Engineer: Which surface of the target, the nickel metallochaperone HypA from an unclassified Bacillota bacterium, does this 63-residue minibinder cover?

Target sequence: MHDTFLFENIKKEVFAICEKIEIKKLTKMNVSVYEDSHVNEETLYHCLKETNNPLIGQWTKVEVEYNNPERLTAIINQVEGESFETSI

Starting binder: MKTITLPLDLKLTQGEGGAFSATLHIPKDVPPEVKEKLIEFVIDRAKENASIPGVRYRLEIEQ

In silico complex, binder last:
Amino acid sequence: MHDTFLFENIKKEVFAICEKIEIKKLTKMNVSVYEDSHVNEETLYHCLKETNNPLIGQWTKVEVEYNNPERLTAIINQVEGESFETSI
Amino acid sequence: MKTITLPLDLKLTQGEGGAFSATLHIPKDVPPEVKEKLIEFVIDRAKENASIPGVRYRLEIEQ
Repeated sequence: MHDTFLFENIKKEVFAICEKIEIKKLTKMNVSVYEDSHVNEETLYHCLKETNNPLIGQWTKVEVEYNNPERLTAIINQVEGESFETSI
Repeated sequence: MKTITLPLDLKLTQGEGGAFSATLHIPKDVPPEVKEKLIEFVIDRAKENASIPGVRYRLEIEQ
């Protein structure tokens, strides 16, 4: 199933960007997918949570929008989270 | 504890046979320190995946 690979790529890139910008708790992420995608908020959350990465928890809200016309394509529109850094 | 909200335009496309491409678009109005981290992110991801055939990372910087 092509969407399984897309799930994994979304997960990997979100984890990598959060690490780069030093988000320690991901509180929200917003993704756009194509209309017929099997990606949804619940399945994406479970995909993220199954890794037991401390980035993901009950505080994490996953938002999925079905407004991308390109098949097999996802756009990560936003990540939001908490950092322990006090300076830029 | 600090809240970070990061707008992104990171487009992920799955191709045939495990092919994968990612394109990060950086708008003109992104603060310089965020821009530098996003550039580093793309470079790091490309290096980490350099040995995997069919994986590409692209960076589009708005002028």

Analyst: An exposed strand edge and the helix beside it. The binder's first two strands pair with the target backbone between Leu72 and Ser83, while its helix faces target Glu13, Ala16, Ile17 and Lys20. Nothing here is synthesized or tested; structures and binding effects alike are predicted.

Engineer: The first round is L12I. Binder Leu12 packs on target Ile10, Glu13 and Ile76. Does the variant retain less affinity?

Analyst: No, it is predicted to retain about the same, so the start remains the incumbent. Isoleucine trades target Ile76 for Asn9, apparently an even exchange.

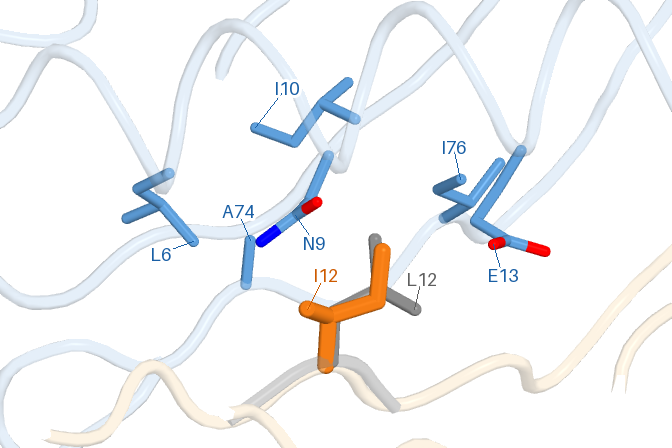
L12I near target Ile10, Glu13 and Ile76, with the old side chain gray, the new one orange and target residues blue. These views use one predicted model apiece and draw its polar contacts as dashes; the text follows the consensus of the predictions, so the two can differ.

Engineer: In L10V, the outgoing leucine packs on target Ile76 and bonds to its backbone. Which way does binding move?

Analyst: Downward, in the prediction. Valine keeps those contacts, but binder Thr5 loses its hydrogen bond to target Glu80, and binder Leu6 leaves target Ile17 and Ile21. The shorter side chain may unsettle the neighboring strand.

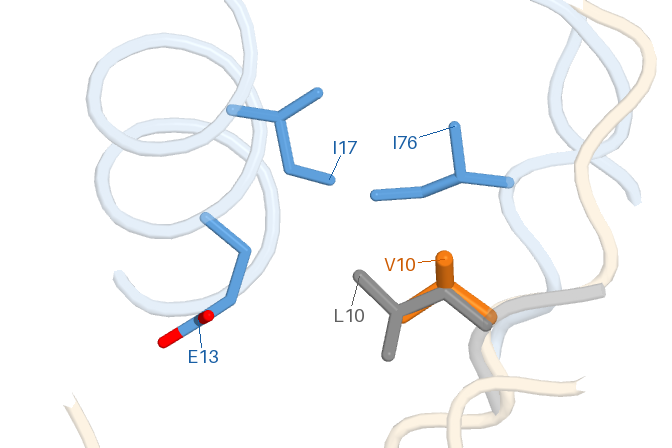
L10V with target Glu13, Ile17 and Ile76.

Engineer: How would you classify L10Y, which replaces that same leucine against target Ile76?

Analyst: As affinity-enhancing in the model, and it becomes the incumbent. Tyrosine keeps Ile76 and also packs on and hydrogen-bonds to target Glu13. Its ring and hydroxyl probably suit a spot where hydrophobic surface meets a carboxylate.

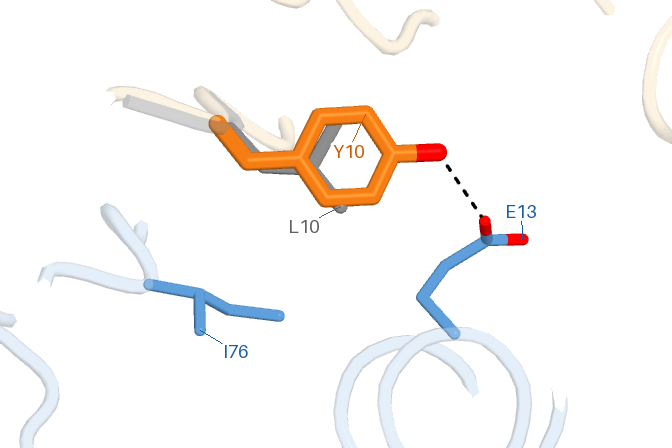
L10Y with target Glu13 and Ile76.

Engineer: Binder Arg45 forms a salt bridge with target Glu13 and packs on Ala16. Does R45P make a weaker binder?

Analyst: Yes, a far weaker one is predicted. Proline makes no lasting target contact. Besides removing the charge pair, it probably distorts the binder helix, since it cannot donate a backbone hydrogen bond.

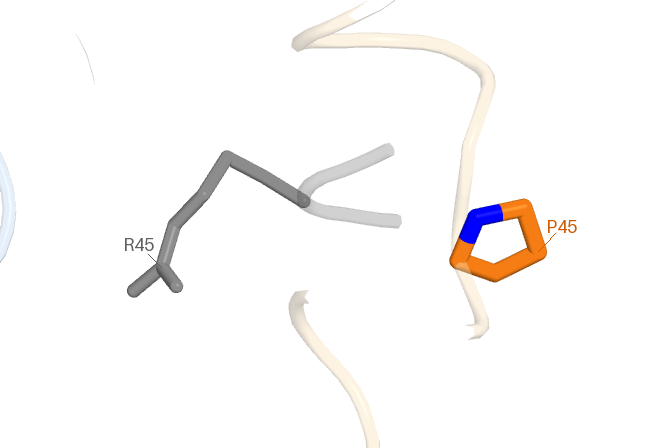
R45P, with the old binder laid onto the new pose and no target residue close enough to draw.

Engineer: Next is Q14V/V34A/E40Q. Binder Gln14 packs on target Phe5 and hydrogen-bonds to Asn9, binder Val34 has no steady contact, and binder Glu40 salt-bridges target Lys20. Is binding unaffected?

Analyst: Essentially, yes, as computed, so the incumbent stays. Val14 packs on target Phe5, Leu6 and Leu72, Ala34 stays clear, and Gln40 touches target Lys20 without the salt bridge. New packing may offset the lost polar bonds.

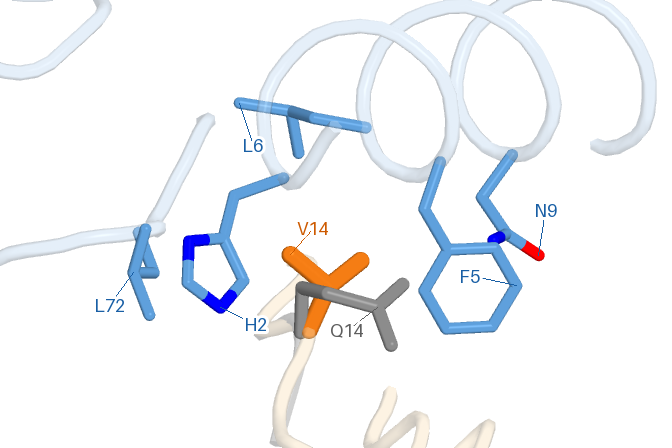
Q14V with target Phe5, Leu6, Asn9 and Leu72.

Engineer: In K2R/P27L/E33K, binder Lys2 bonds to the backbone of target Ser83, while Pro27 and Glu33 make no steady contact. Is less affinity retained?

Analyst: No, the model gives it more, and all three mutations join the incumbent. Arg2 adds packing on target Thr86, Lys33 grazes target Ser87 and Ile88, and Leu27 stays clear. Binder Ile4 now reaches Ile88 too. Engaging the target's tail may explain the gain, but no single mutation can be credited.

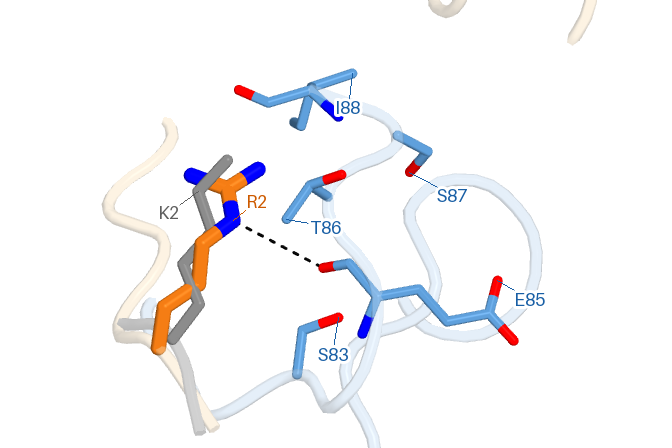
K2R with target Ser83, Thr86, Ser87 and Ile88.

Engineer: Now I4D/L8Y/K11D. Binder Ile4 packs on target Ile23, Ser83 and Ile88, binder Leu8 on target Ile17, Ile76 and Val79, and binder Lys11 salt-bridges target Glu70. Which direction?

Analyst: Steeply downward, by prediction, and no reliable bound arrangement emerges. Charge in a hydrophobic patch, a crowding ring and an acid facing Glu70 are all plausible causes.

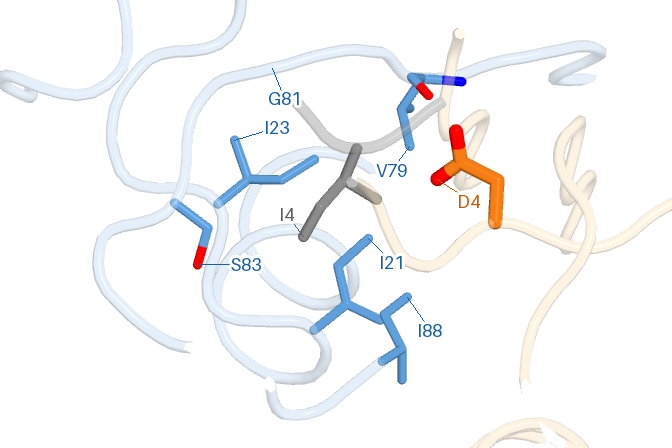
I4D near target Ile21, Ile23 and Ile88, with the variant laid onto the earlier design's pose.

Engineer: Classify I4L alone, replacing the isoleucine against target Ile23, Ser83 and Ile88.

Analyst: Affinity-reducing, as modelled. Leucine keeps Ile23 and Ile88 but trades Ser83 for target Ile21. Shape seems to matter, perhaps because beta-branched isoleucine suits a strand better.

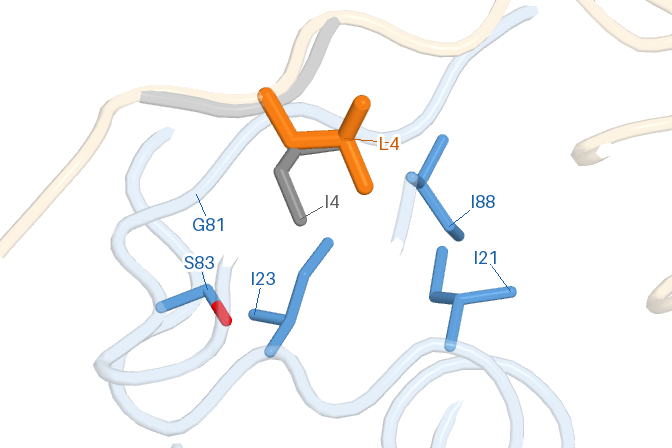
I4L with target Ile21, Ile23, Ser83 and Ile88.

Engineer: Is R2L/F20A/K33S a weaker binder? Binder Arg2 packs on target Thr86, binder Phe20 on target Asn9 and Glu13, and binder Lys33 brushes the tail.

Analyst: Yes, much weaker in the prediction. Leu2 loses Thr86, Ala20 loses Glu13, and Ser33 loses the tail, while binder Ile4 and Val34 release target Ile88. Thinner packing at both ends is the likely cost.

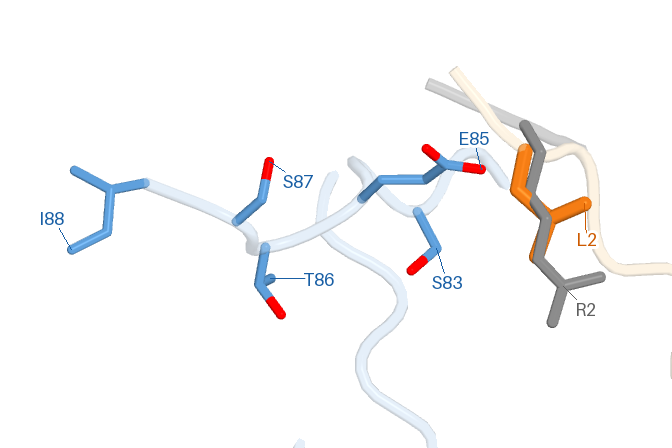
R2L with target Ser83, Thr86 and Ile88.

Engineer: Binder Val34 packs on target Ile88 in the incumbent. Would V34Q leave binding unaffected?

Analyst: No, binding is expected to drop. Glutamine holds no target contact, and binder Ile4 and Lys37 also lose Ile88. A polar side chain probably disrupts the small hydrophobic cradle for that residue.

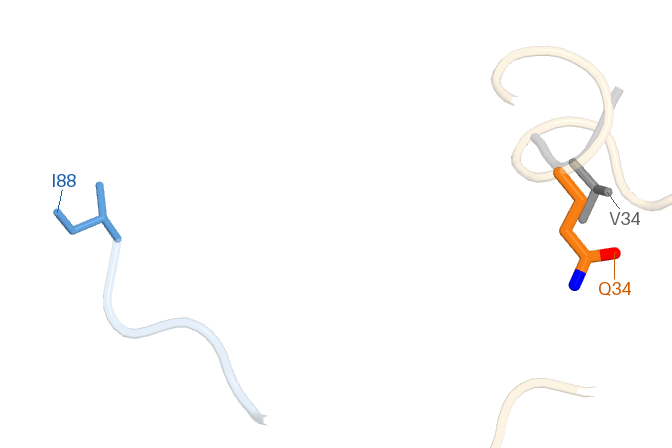
V34Q with target Ile88.

Engineer: Take R2K/Y10F/Y57W. Binder Arg2 touches target Thr86, and both tyrosines hydrogen-bond to target Glu13. Does it retain less affinity?

Analyst: Yes, far less is predicted. Lys2 loses Thr86, and the new rings pack on Glu13 without hydrogen-bonding to it. Covering a carboxylate while removing its partners is probably costly, though the mutations are not separated here.

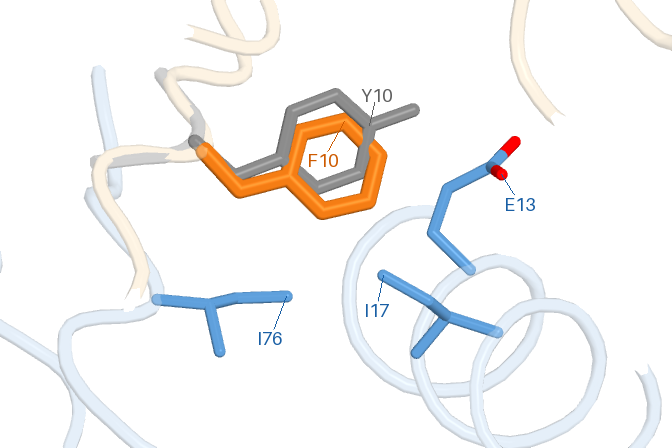
Y10F with target Glu13, Ile17 and Ile76.

Engineer: In L6F/P7K/K11M, binder Leu6 packs on target Ile21 and Val79, binder Pro7 skims target Asn77 and Gln78, and binder Lys11 pairs with target Glu70. Where does binding go?

Analyst: Sharply down in the model, which finds no convincing placement. Crowding at position 6, a loosened backbone at 7 or the lost charge at 11 could each contribute.

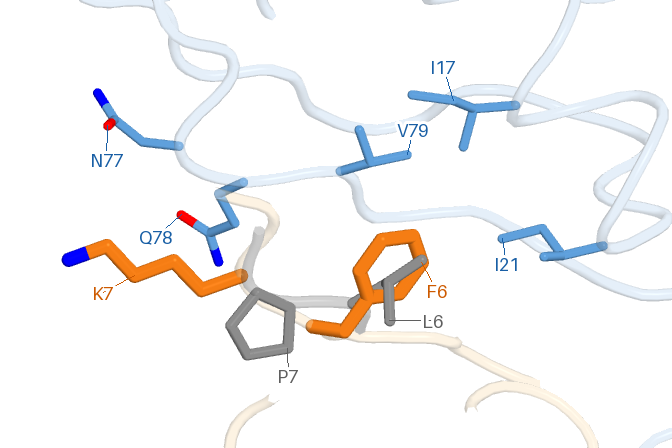
L6F/P7K with target Ile21, Asn77, Gln78 and Val79.

Engineer: How does R2K classify alone, removing the arginine that rests on target Thr86?

Analyst: Neutral, as predicted, so Arg2 stays. Lysine loses Thr86 but keeps the backbone bond to target Ser83. That packing seems dispensable, which points to the tyrosine mutations as the likelier problem in R2K/Y10F/Y57W.

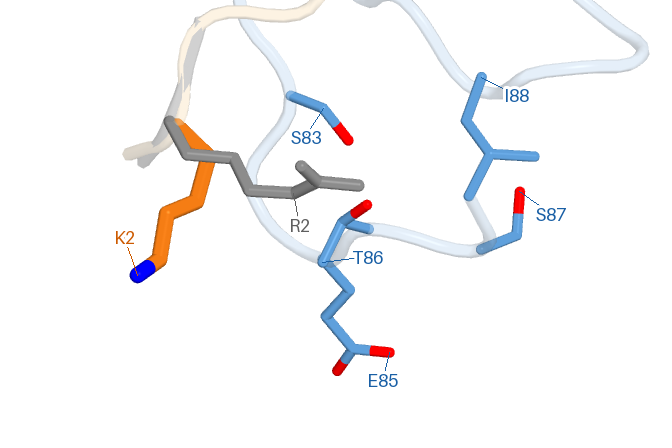
R2K with target Ser83, Thr86 and Ile88.

Engineer: Does L8T weaken the binder? Its Leu8 sits against target Ile17, Ile76 and Val79.

Analyst: Yes, greatly, according to the prediction. Threonine hydrogen-bonds to the backbone of Ile76 but loses the packing, and the binder's hold on target Ile88 goes too. A polar bond seems a poor substitute for filling the groove between target helix and strand.

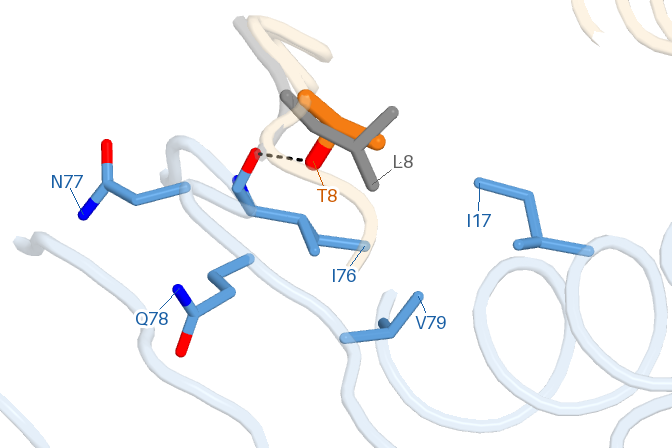
L8T with target Ile17, Ile76 and Val79.

Engineer: Is T5S/K33Y/E40D without effect? Binder Thr5 packs on target Gln78 and hydrogen-bonds to Glu80, binder Lys33 skims the tail, and binder Glu40 pairs with target Lys20.

Analyst: No, predicted binding falls. Ser5 hydrogen-bonds to Gln78 and Glu80, but Tyr33 misses the tail, the shorter Asp40 hardly reaches Lys20, and packing on target Ile88 disappears. Those losses probably outweigh the added bond.

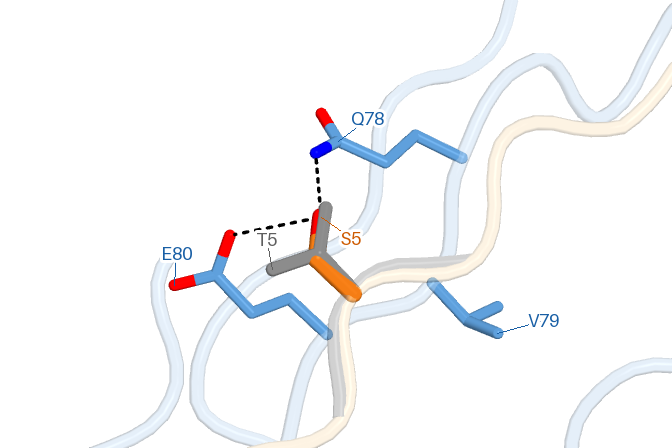
T5S with target Gln78, Val79 and Glu80.

Engineer: In R2L/I4Y/L6Q, binder Arg2 touches target Thr86, binder Ile4 target Ile23, Ser83 and Ile88, and binder Leu6 target Ile21 and Val79. Is less affinity retained?

Analyst: Yes, the computed loss is large. The backbone bonds survive and Leu2 reaches Thr86, but Tyr4 exchanges Ser83 and Ile88 for Ile21, and Gln6 stops packing on Val79. Strand pairing apparently needs well-fitted hydrophobic side chains alongside it.

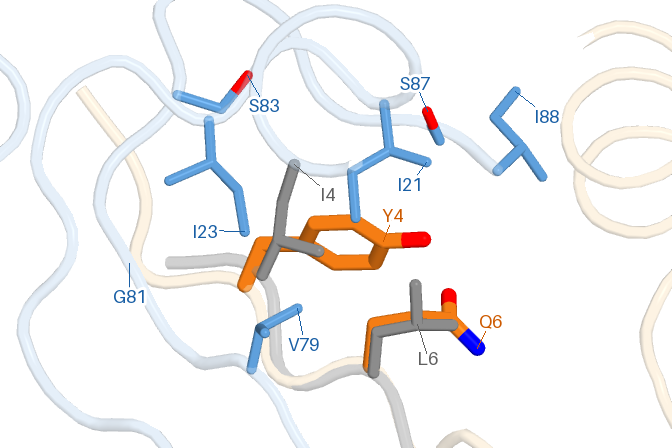
I4Y/L6Q with target Ile21, Ile23, Val79 and Ile88.

Engineer: Which direction for K33Q, given that binder Lys33 only brushes target Ser87 and Ile88?

Analyst: Downward, in the model. Glutamine keeps no target contact, and binder Ile4 loses Ile88. Lysine may help position the tail, perhaps by attracting the chain's terminal carboxylate, though such light contact cannot establish that.

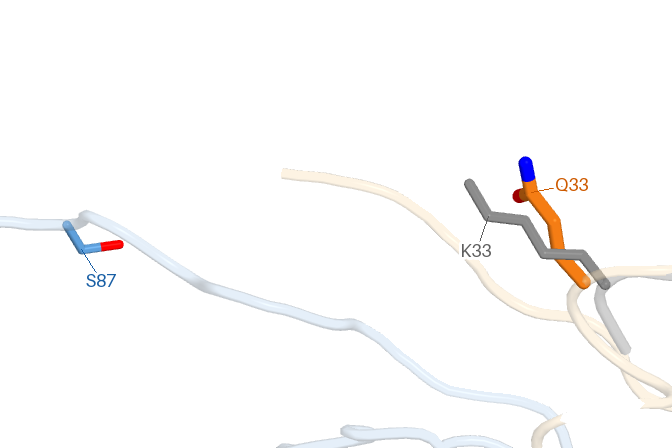
K33Q with target Ser87.

Engineer: Which design is best overall?

Analyst: The one carrying K2R/L10Y/P27L/E33K, predicted to bind far better than the start, with a confidently modelled interface.

Final binder: MRTITLPLDYKLTQGEGGAFSATLHILKDVPPKVKEKLIEFVIDRAKENASIPGVRYRLEIEQ

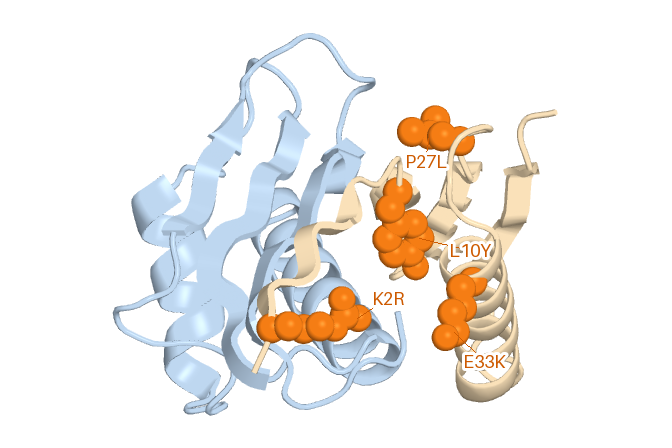
The whole final complex, target pale blue and binder pale orange, with side chains that differ from the start as orange spheres.

Engineer: What does this target want from a binder?

Analyst: The predictions favor backbone pairing along target Leu72 to Ser83, supported by aliphatic side chains: binder Leu8 in the groove, isoleucine rather than leucine at 4, and probably leucine at 6. Around target Glu13 they favor hydrogen-bond donors and positive charge, supplied by binder Tyr10, Arg45 and Tyr57. Binder Val34 and Lys33 appear to help hold the target's tail at Ile88. Binder Phe20 and Lys11 look worth keeping, though neither is changed alone.

There is some latitude: lysine or arginine at binder position 2, leucine or isoleucine at 12. The predictions argue against proline at 45, valine at 10, threonine at 8 and glutamine at 33 or 34. Less certainly, they also discourage polar or bulky residues at 4 and 6, and removing both tyrosine hydroxyls beside target Glu13.